How does an antibody grip a surface crowded with charges of both signs? Arginines and acidic side chains sit close together here, among a few greasy patches, and any charge a binder buries must be paid for with a suitable partner. Our target is a SPOR domain-containing protein from Alphaproteobacteria, and our binder is an antibody Fv. Nothing here is measured: every structure and outcome comes from computational prediction.

The target: MTERRTERPLVIESIETPDGDRCVDIFRRADNTYGFEVYRRDLEDPSGWFPIGRHRFTNYESEDEARAAARQKIGWLP

The starting design: VH: EVQLVQSGAEVKKPGSSVKVSCKASGYSLTRSLMHWVRQAPGQSLEWIGYIEPKDSYTDYNQKFKNRATLTVDNPTNTAYMELSSLRSEDTAFYYCVNGLSVPRYWGQGTLVTVSS VL: DIQLTQSPSTLSASVGDRVTITCRASESLIEDGKNYLTWFQQKPGKAPKLLMYAADKLGSGVPSRFSGSGSGTEFTLTISSLQPDDFATYYCQQGYDARWSFGQGTKVEVK

Folding the sequences together gives this model.
């Protein structure tokens, strides 16, 4: 039995588009590494946010590094 | 009622390009991602890529990255897939498919035949 | 990218048989308790038709003789009593993220 995926990262900030159907989460993991991910939702579908990238698998040593990487890779991010 | 209606069958020569259209009706195509998938006759399904209609961000299967171009025209509610430098191995049915995780709505398919 | 492998590639069966098709993923497809695995049925000359989603949820209008199970990296599609309409090719698809992939297909044909 594997339990490794049960740890949830702490979302530090969720940056959402004005339209409300895309966001980027900046987060910190239990081991004090940082990451980000871009999400999409269909506003009429109650399923919620769906991760559309594979960014969440990359580790950063600081929140600032994760934010910089997110800005570099996500074109709509301010 | 959600419909994806694709342009008609095409016969192309090697080295040329093809552009397949996919018009959505019953919903705005900006509601979700538009994927493209192909299937050579008698073969399995092959994912080409997707486009995010709201900002035109694209991601491609590495196999097609330098030959496929996905675009959208939001005013006409139409998505496009262009494949360049065609070869006989590109003979296939091409489908537009709307969805995030689940391929929910499929176009009827467009047969592209590449022969000399 | 995530690879999906189906087995068997071809299956010969008779009406009334119990049919089981497997799909293995190179990476886990579960996140927050949801398995991002979809099954399709395709008949010659037609677009694929949604059969199961989220590994075990039946698509709209799909007969209850179809069921899905499995989690993480290994999934099965079961037809409890094969009907004449079920001779077709079946595909699994992963939508763990927007970079989809498909299994190579399992053709179910008349014995």
């Amino acid at each position: 039995m594997t339990e490794r995926r049960t740890e949830r990262p702490l979302v530090i900030e969720s940056i959402e588009t004005p339209d409300g159907d895309r966001c980027v989460d900046i987060f910190r993991r239990a081991d004090n590494t940082y990451g980000f991910e871009v999400y999409r939702r269909d506003l009429e579908d109650p399923s919620g946010w769906f991760p559309i990238g594979r960014h969440r698998f990359t580790n950063y040593e600081s929140e600032d590094e994760a934010r910089a990487a997110a800005r570099q890779k996500i074109g709509w991010l301010p | 009622e959600v419909q994806l209606v694709q342009s008609g069958a095409e016969v192309k020569k090697p080295g040329s390009s093809v552009k397949v259209s996919c018009k959505a009706s019953g919903y705005s195509l900006t509601r979700s991602l538009m994927h493209w998938v192909r299937q050579a006759p008698g073969q399995s399904l092959e994912w080409i890529g997707y486009i995010e209609p709201k900002d035109s961000y694209t991601d491609y299967n590495q196999k097609f990255k330098n030959r496929a171009t996905l675009t959208v025209d939001n005013p006409t509610n139409t998505a496009y897939m262009e494949l360049s430098s065609l070869r006989s191995e590109d003979t296939a049915f091409y489908y537009c498919v709307n969805g995030l995780s689940v391929p929910r709505y499929w176009g009827q398919g467009t047969l592209v035949t590449v022969s000399s | 990218d995530i690879q999906l492998t189906q087995s068997p590639s071809t299956l010969s069966a008779s009406v009334g048989d119990r049919v089981t098709i497997t799909c293995r993923a190179s990476e886990s497809l579960i996140e927050d308790g949801k398995n991002y695995l979809t099954w399709f049925q395709q008949k010659p000359g037609k677009a694929p038709k949604l059969l199961m989603y989220a590994a075990d949820k039946l698509g709209s209008g799909v007969p209850s003789r179809f069921s899905g199970s499995g989690s993480g990296t290994e999934f099965t599609l079961t037809i409890s009593s094969l009907q004449p309409d079920d001779f077709a090719t079946y595909y699994c698809q992963q939508g763990y993220d927007a970079r989809w992939s498909f299994g190579q297909g399992t053709k179910v044909e008349v014995k």

Each chain is numbered sequentially, without an antibody numbering scheme. Antibody residues are labelled heavy-chain or light-chain, and the others are the target's.

At the outset, heavy-chain Glu52, Lys54 and Asp55 form salt bridges with Arg40, the Asp19/Asp21 pair and Arg22, respectively. Heavy-chain Leu100 and light-chain Tyr36 rest against Phe50, and light-chain Asp97 pairs with Arg54.

## Step 1: Exchanging lysines

Heavy-chain Lys54Asn and Ser101Lys together are predicted to be damaging. Lys54 in CDR-H2 bridges to Asp19 and Asp21, whereas neutral Asn54 only leans on Arg22. In CDR-H3, Lys101 touches Phe50 as the serine does. The lost charge pairing is a plausible cause, though we cannot separate the mutations. We keep the starting design.

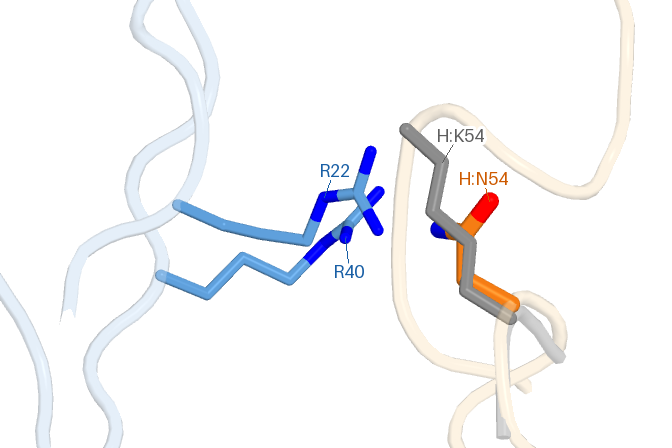
Heavy-chain Lys54Asn near Arg22 and Arg40, with the old binder overlaid on the new pose, the old side chain gray, the new one orange and target residues blue. The close-ups each come from a single predicted structure, whose polar contacts are dashed; the text goes by what most predictions agree on, which may be fewer bonds.

## Step 2: A larger ring in CDR-L3

Light-chain Tyr96Trp comes out ahead in the prediction. The tyrosine lies against Phe57, while the tryptophan meets Arg4, and its broad ring is well suited to an arginine. Elsewhere, heavy-chain Ser32 gains a hydrogen bond to Asp42, and heavy-chain Leu33 reaches Arg40 and Ile52, so part of the benefit may be indirect. We carry Trp96 forward.

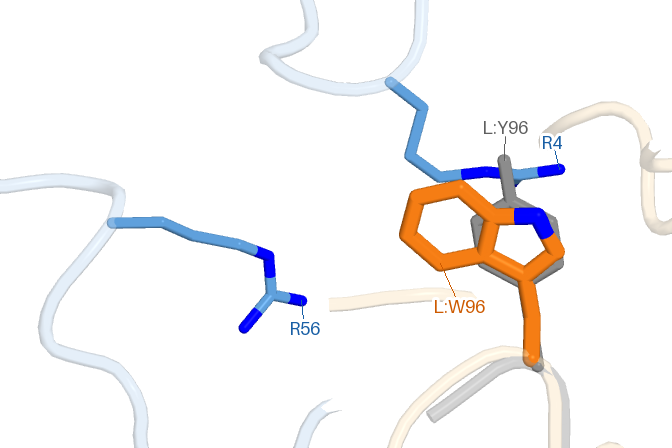
Light-chain Tyr96Trp with Arg4 and Arg56, the old binder overlaid on the new pose.

## Step 3: CDR-H2 and CDR-L1

Adding heavy-chain Tyr50Trp and light-chain Lys34Arg is computed to be favorable. Trp50 trades the tyrosine's hydrogen bond to the Ile52 backbone for nonpolar contact with that residue. Arg34 keeps the lysine's bond to the Pro46 backbone and also lies against the proline. Either closer fit could be responsible, and both mutations join the best design so far.

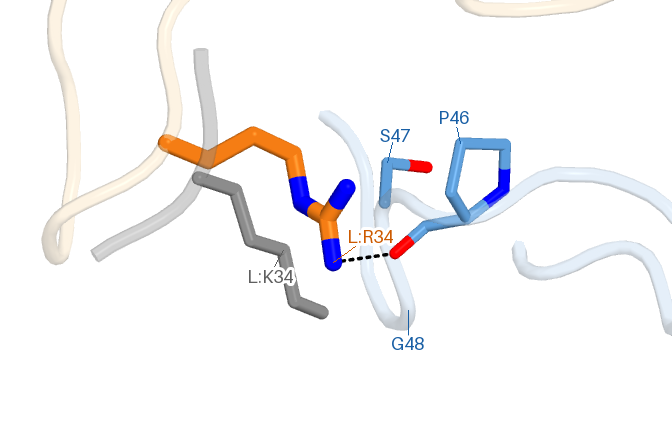
Light-chain Lys34Arg beside Pro46, Ser47 and Gly48.

## Step 4: Trimming an isoleucine

Light-chain Ile30Ser is predicted to be tolerated, with essentially no change. Ile30 in CDR-L1 touches Glu3 and makes a backbone hydrogen bond with Arg5. Serine does neither, and neighboring light-chain bonds to Arg5 vanish too. This hold on the target's N-terminal stretch seems dispensable, but with no gain, we leave the mutation out.

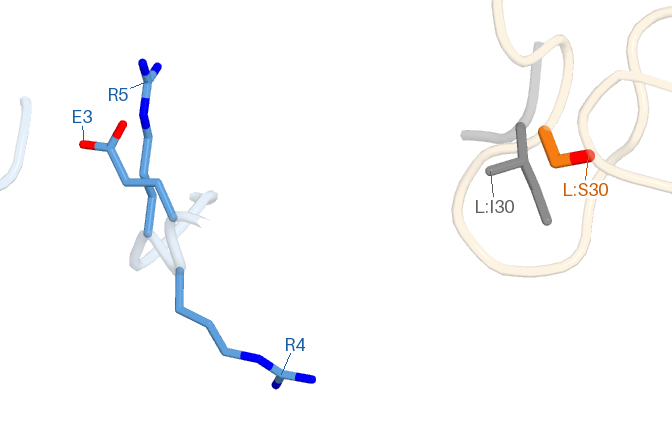
Light-chain Ile30Ser near Glu3, Arg4 and Arg5.

## Step 5: Greasier side chains

With heavy-chain Tyr57Trp plus light-chain Ser28Ile and Tyr53Phe, we expect a weaker binder. Tyr57 contacts Val38 and Ile74 and hydrogen-bonds to His55, while tryptophan only grazes Lys73. Phe53, in the framework, loses the tyrosine's contact with Pro46. Ile28 moves from Arg5 to Thr2 and Arg4. The aromatic losses may outweigh that exchange, and we adopt none of these.

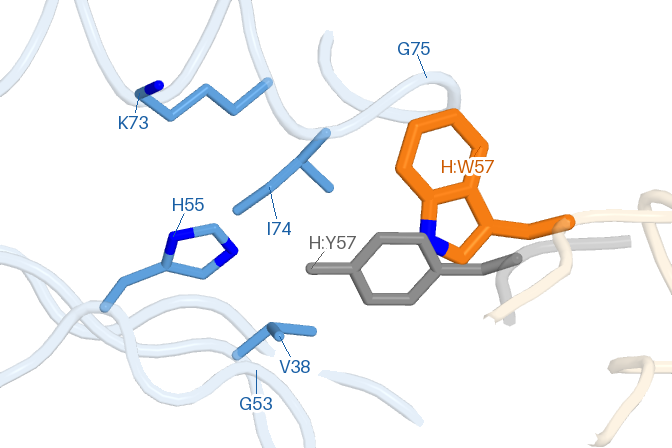
Heavy-chain Tyr57Trp among Val38, His55, Lys73 and Ile74.

## Step 6: Changing sizes across three loops

For heavy-chain Tyr57Ser and Arg104Asn with light-chain Ile30Trp, the predicted effect is negative. None of the new residues holds on to the target. We lose Tyr57's contacts, Ile30's hold on Glu3 and Arg5, and the bond from Arg104 to the Glu44 backbone, and the antibody repositions. Since Ile30 proved dispensable, the heavy-chain losses are likelier causes, although tryptophan may bring its own cost. We discard the set.

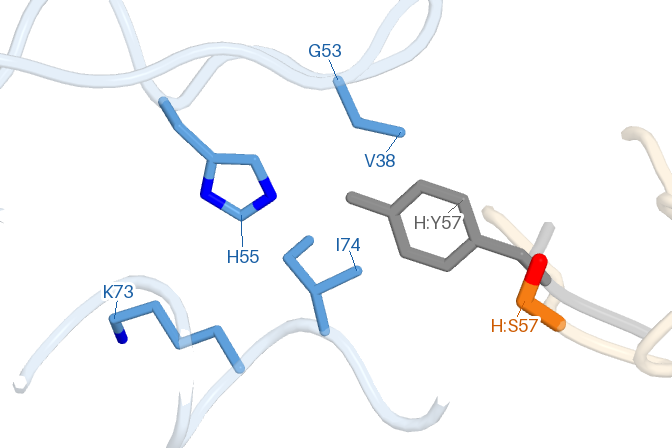
Heavy-chain Tyr57Ser near Val38, His55 and Ile74.

## Step 7: Revisiting position 96

The reversion light-chain Trp96Tyr comes out behind in the prediction. In the best design so far, Trp96 spreads over Arg5, Thr6 and Phe57, while tyrosine merely brushes Phe50 and Arg56. We have now seen the larger ring favored in two backgrounds, perhaps because it spans more surface. Trp96 stays.

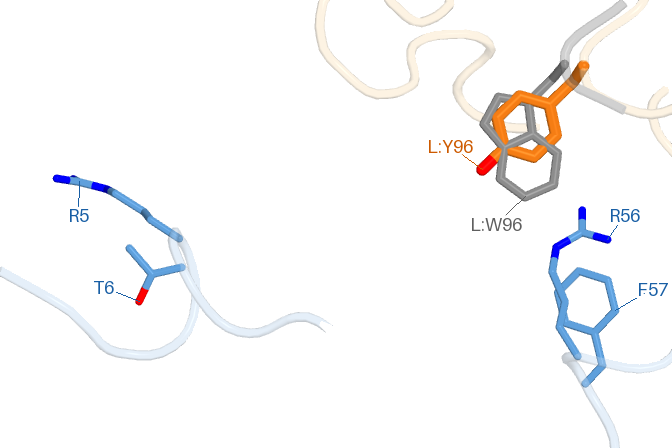
Light-chain Trp96Tyr with Arg5, Thr6, Arg56 and Phe57.

## Step 8: Moving serines around

Light-chain Ser28Ile, Ile30Ser and Ala98Ser are together predicted to be advantageous. Positions 28 and 30 release Arg5 and Glu3. In CDR-L3, Ala98 touches Ile52, whereas Ser98 sits against Phe50. Across the interface, heavy-chain Ser32 settles against Asp42 and heavy-chain Asp55 against Arg22. The gain may reflect better seating on the central site, but no single mutation can claim it. All three go forward.

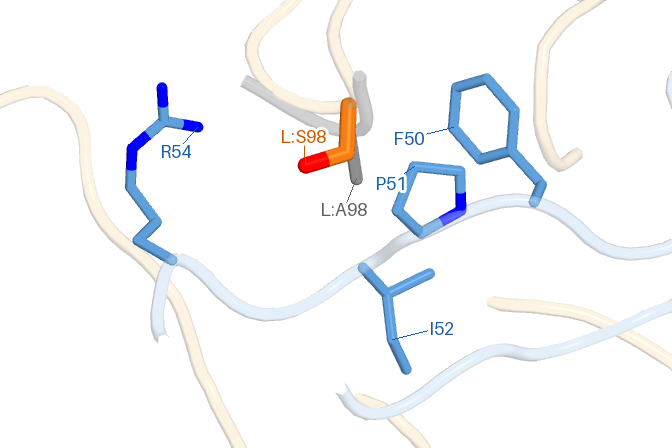
Light-chain Ala98Ser beside Phe50, Pro51, Ile52 and Arg54.

## Step 9: Two light-chain aspartates

Light-chain Asp32Trp with Asp97Glu is computed to be neutral. Asp32 in CDR-L1 has no lasting partner, but Trp32 lies along Glu7, Arg8 and Pro9, with hydrogen bonds to Glu3 and Thr6. Glu97 switches the salt bridge from Arg54 to Arg56 and approaches the negatively charged Glu37. The antibody shifts, breaking the bond from heavy-chain Ser32 to Asp42. Gains and losses may cancel, and we keep neither mutation.

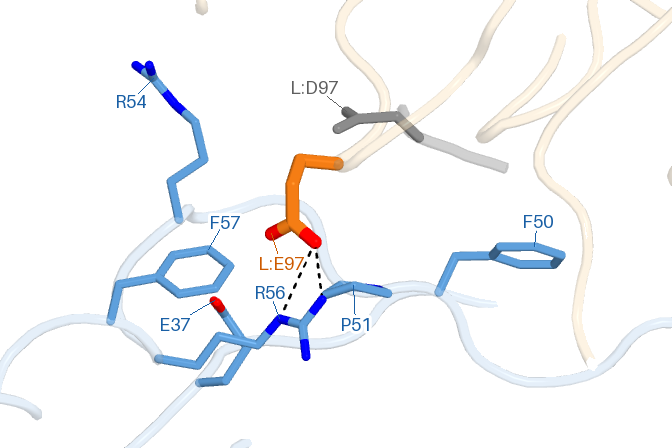
Light-chain Asp97Glu among Glu37, Pro51, Arg54, Arg56 and Phe57.

## Step 10: Acid lengths

Heavy-chain Glu52Asp with light-chain Asp97Glu is predicted to be severely damaging. Asp52 retains the Arg40 salt bridge and adds one to Arg22, while Glu97 again leaves Arg54 for Arg56. The binder moves, and heavy-chain Ser32 loses Asp42. Preserving charge evidently need not preserve geometry. We set both aside.

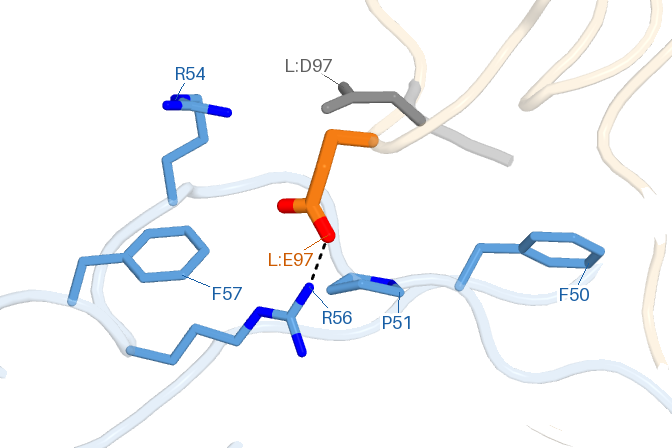
Light-chain Asp97Glu near Pro51, Arg54 and Arg56.

## Step 11: A threonine and a tryptophan

Heavy-chain Val102Thr with light-chain Asp32Trp is predicted to be tolerated, without a net gain. Val102 in CDR-H3 touches Pro46 and bonds through its backbone to Asp45, and the more polar threonine loses both contacts as the antibody shifts. Trp32 again engages the N-terminal stretch, including Arg5, Arg8 and Pro9, which may compensate. The best design so far is unchanged.

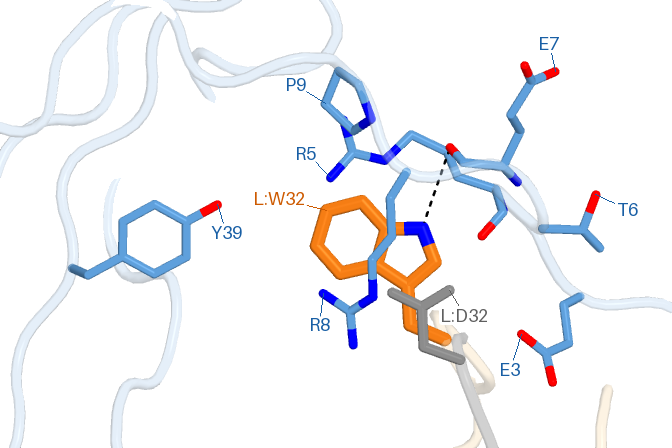
Light-chain Asp32Trp with Glu3, Arg5, Thr6, Arg8 and Pro9, the old binder overlaid on the new pose.

## Step 12: A ring in CDR-H1

Heavy-chain Ser32Tyr is computed to be strongly unfavorable. Serine hydrogen-bonds to Asp42, whereas tyrosine touches Asp42 but bonds to Glu44 instead. Meanwhile, heavy-chain Ser101 loses its hydrogen bonds to Asp45. We can infer that the ring is too bulky to let this acidic loop sit properly against the antibody. We retain serine.

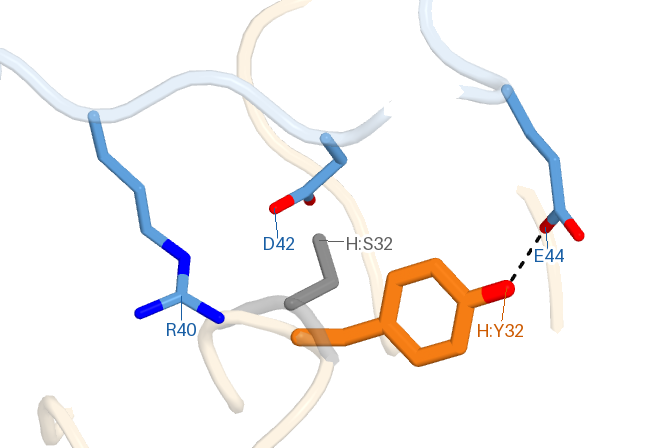
Heavy-chain Ser32Tyr beside Arg40, Asp42 and Glu44.

## Step 13: One methylene

Light-chain Asp97Glu alone comes out far behind in the prediction. Where aspartate pairs with Arg54, glutamate reaches both Arg54 and Arg56, but it also nears Glu37. The antibody is displaced, and heavy-chain Thr30 and Arg31 lose their backbone bonds to Arg40, while heavy-chain Ser32 loses Asp42. The extra reach seems to cost contacts in the other chain, and this mutation could account for step 10. Asp97 stays.

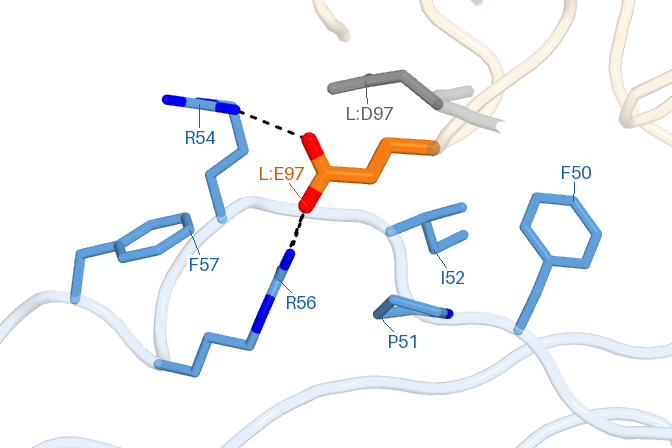
Light-chain Asp97Glu with Pro51, Arg54 and Arg56.

## Step 14: Combining familiar mutations

Heavy-chain Glu52Asp with light-chain Asp32Trp and Asp97Glu is predicted to be neutral. Asp52 keeps the Arg40 bridge, Glu97 pairs with Arg56 near Glu37, and Trp32 covers Glu7 through Pro9 in a shifted complex. Compare step 10, or compare step 9 with step 13: each time, adding Trp32 offsets a large predicted loss, probably through its added contact surface. That only restores parity, so we adopt nothing.

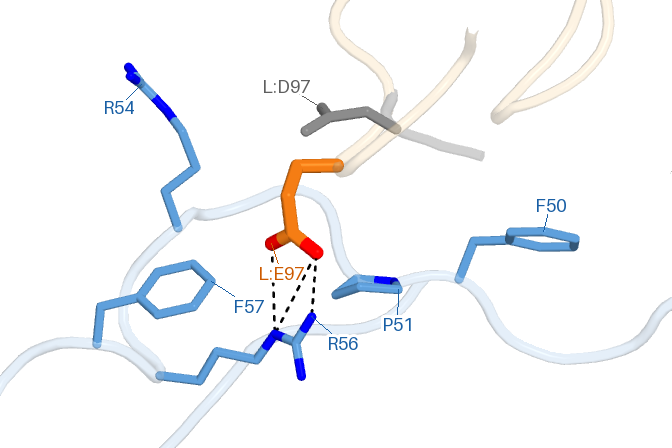
Light-chain Asp97Glu near Pro51, Arg54, Arg56 and Phe57.

## Step 15: Shorter heavy-chain residues

Heavy-chain Tyr57Asn with Arg104Ala is expected to give a weaker binder. Tyr57 no longer has a stable contact in this background, and asparagine makes none. Alanine gives up Arg104's hold on Glu44, the antibody moves, and heavy-chain Ser32 loses Asp42. As in step 6, losing the arginine is a plausible cause, but position 57 changes both times. We keep neither.

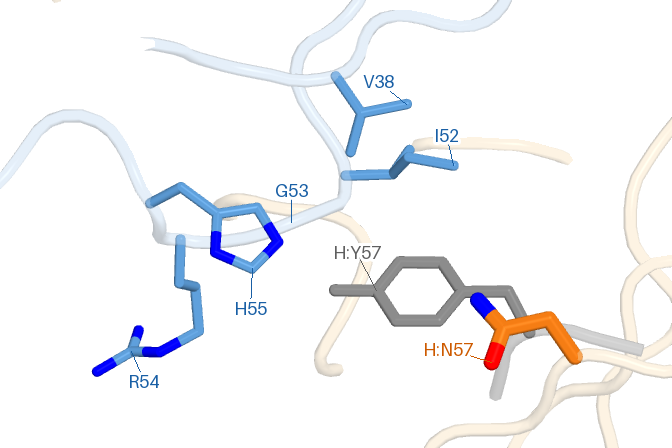
Heavy-chain Tyr57Asn near Val38, Ile52 and His55.

## The resulting design

The overall best is the design from step 8, carrying heavy-chain Tyr50Trp and light-chain Ser28Ile, Ile30Ser, Lys34Arg, Tyr96Trp and Ala98Ser. It comes out far ahead of the start in the prediction, with a confidently modelled interface.

Its sequence: VH: EVQLVQSGAEVKKPGSSVKVSCKASGYSLTRSLMHWVRQAPGQSLEWIGWIEPKDSYTDYNQKFKNRATLTVDNPTNTAYMELSSLRSEDTAFYYCVNGLSVPRYWGQGTLVTVSS VL: DIQLTQSPSTLSASVGDRVTITCRASEILSEDGRNYLTWFQQKPGKAPKLLMYAADKLGSGVPSRFSGSGSGTEFTLTISSLQPDDFATYYCQQGWDSRWSFGQGTKVEVK

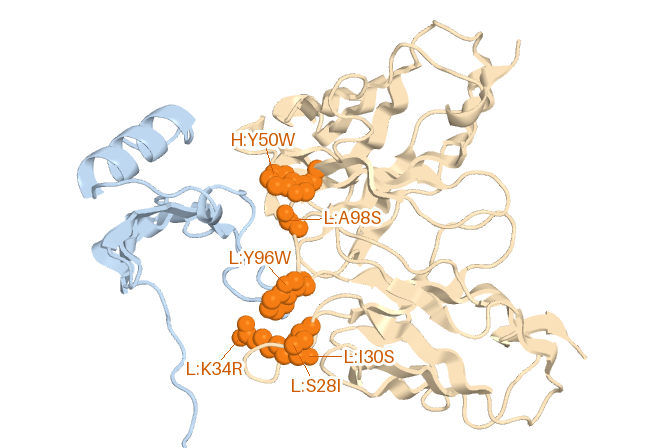
The whole final complex, with the target pale blue, the binder pale orange and side chains that differ from the start as orange spheres.

So what does this target want? The predictions favor a close fit along the stretch from Arg40 to Arg54. Arg40 takes an acid at heavy-chain 52 and backbone bonds from CDR-H1. The acidic loop takes small hydrogen-bonding serines at heavy-chain 32 and 101, with heavy-chain Arg104 against Glu44. Nearby, heavy-chain Lys54 and Asp55 match the charges of Asp19, Asp21 and Arg22.

Pro46, Phe50 and Ile52 take nonpolar and aromatic partners: heavy-chain Leu33, Trp50, Leu100 and Val102, and light-chain Tyr36 and Tyr53. Tryptophan is favored over tyrosine at light-chain 96, although it has no persistent contact in the final model to explain this. Arg54 is best met by the short aspartate at light-chain 97.

The predictions argue against lengthening that acid or putting a bulky ring at heavy-chain 32 and, less certainly, against removing heavy-chain Lys54 or Arg104. Above all, they disfavor extra salt bridges that come at the price of the heavy chain's hold on Arg40 and the acidic loop.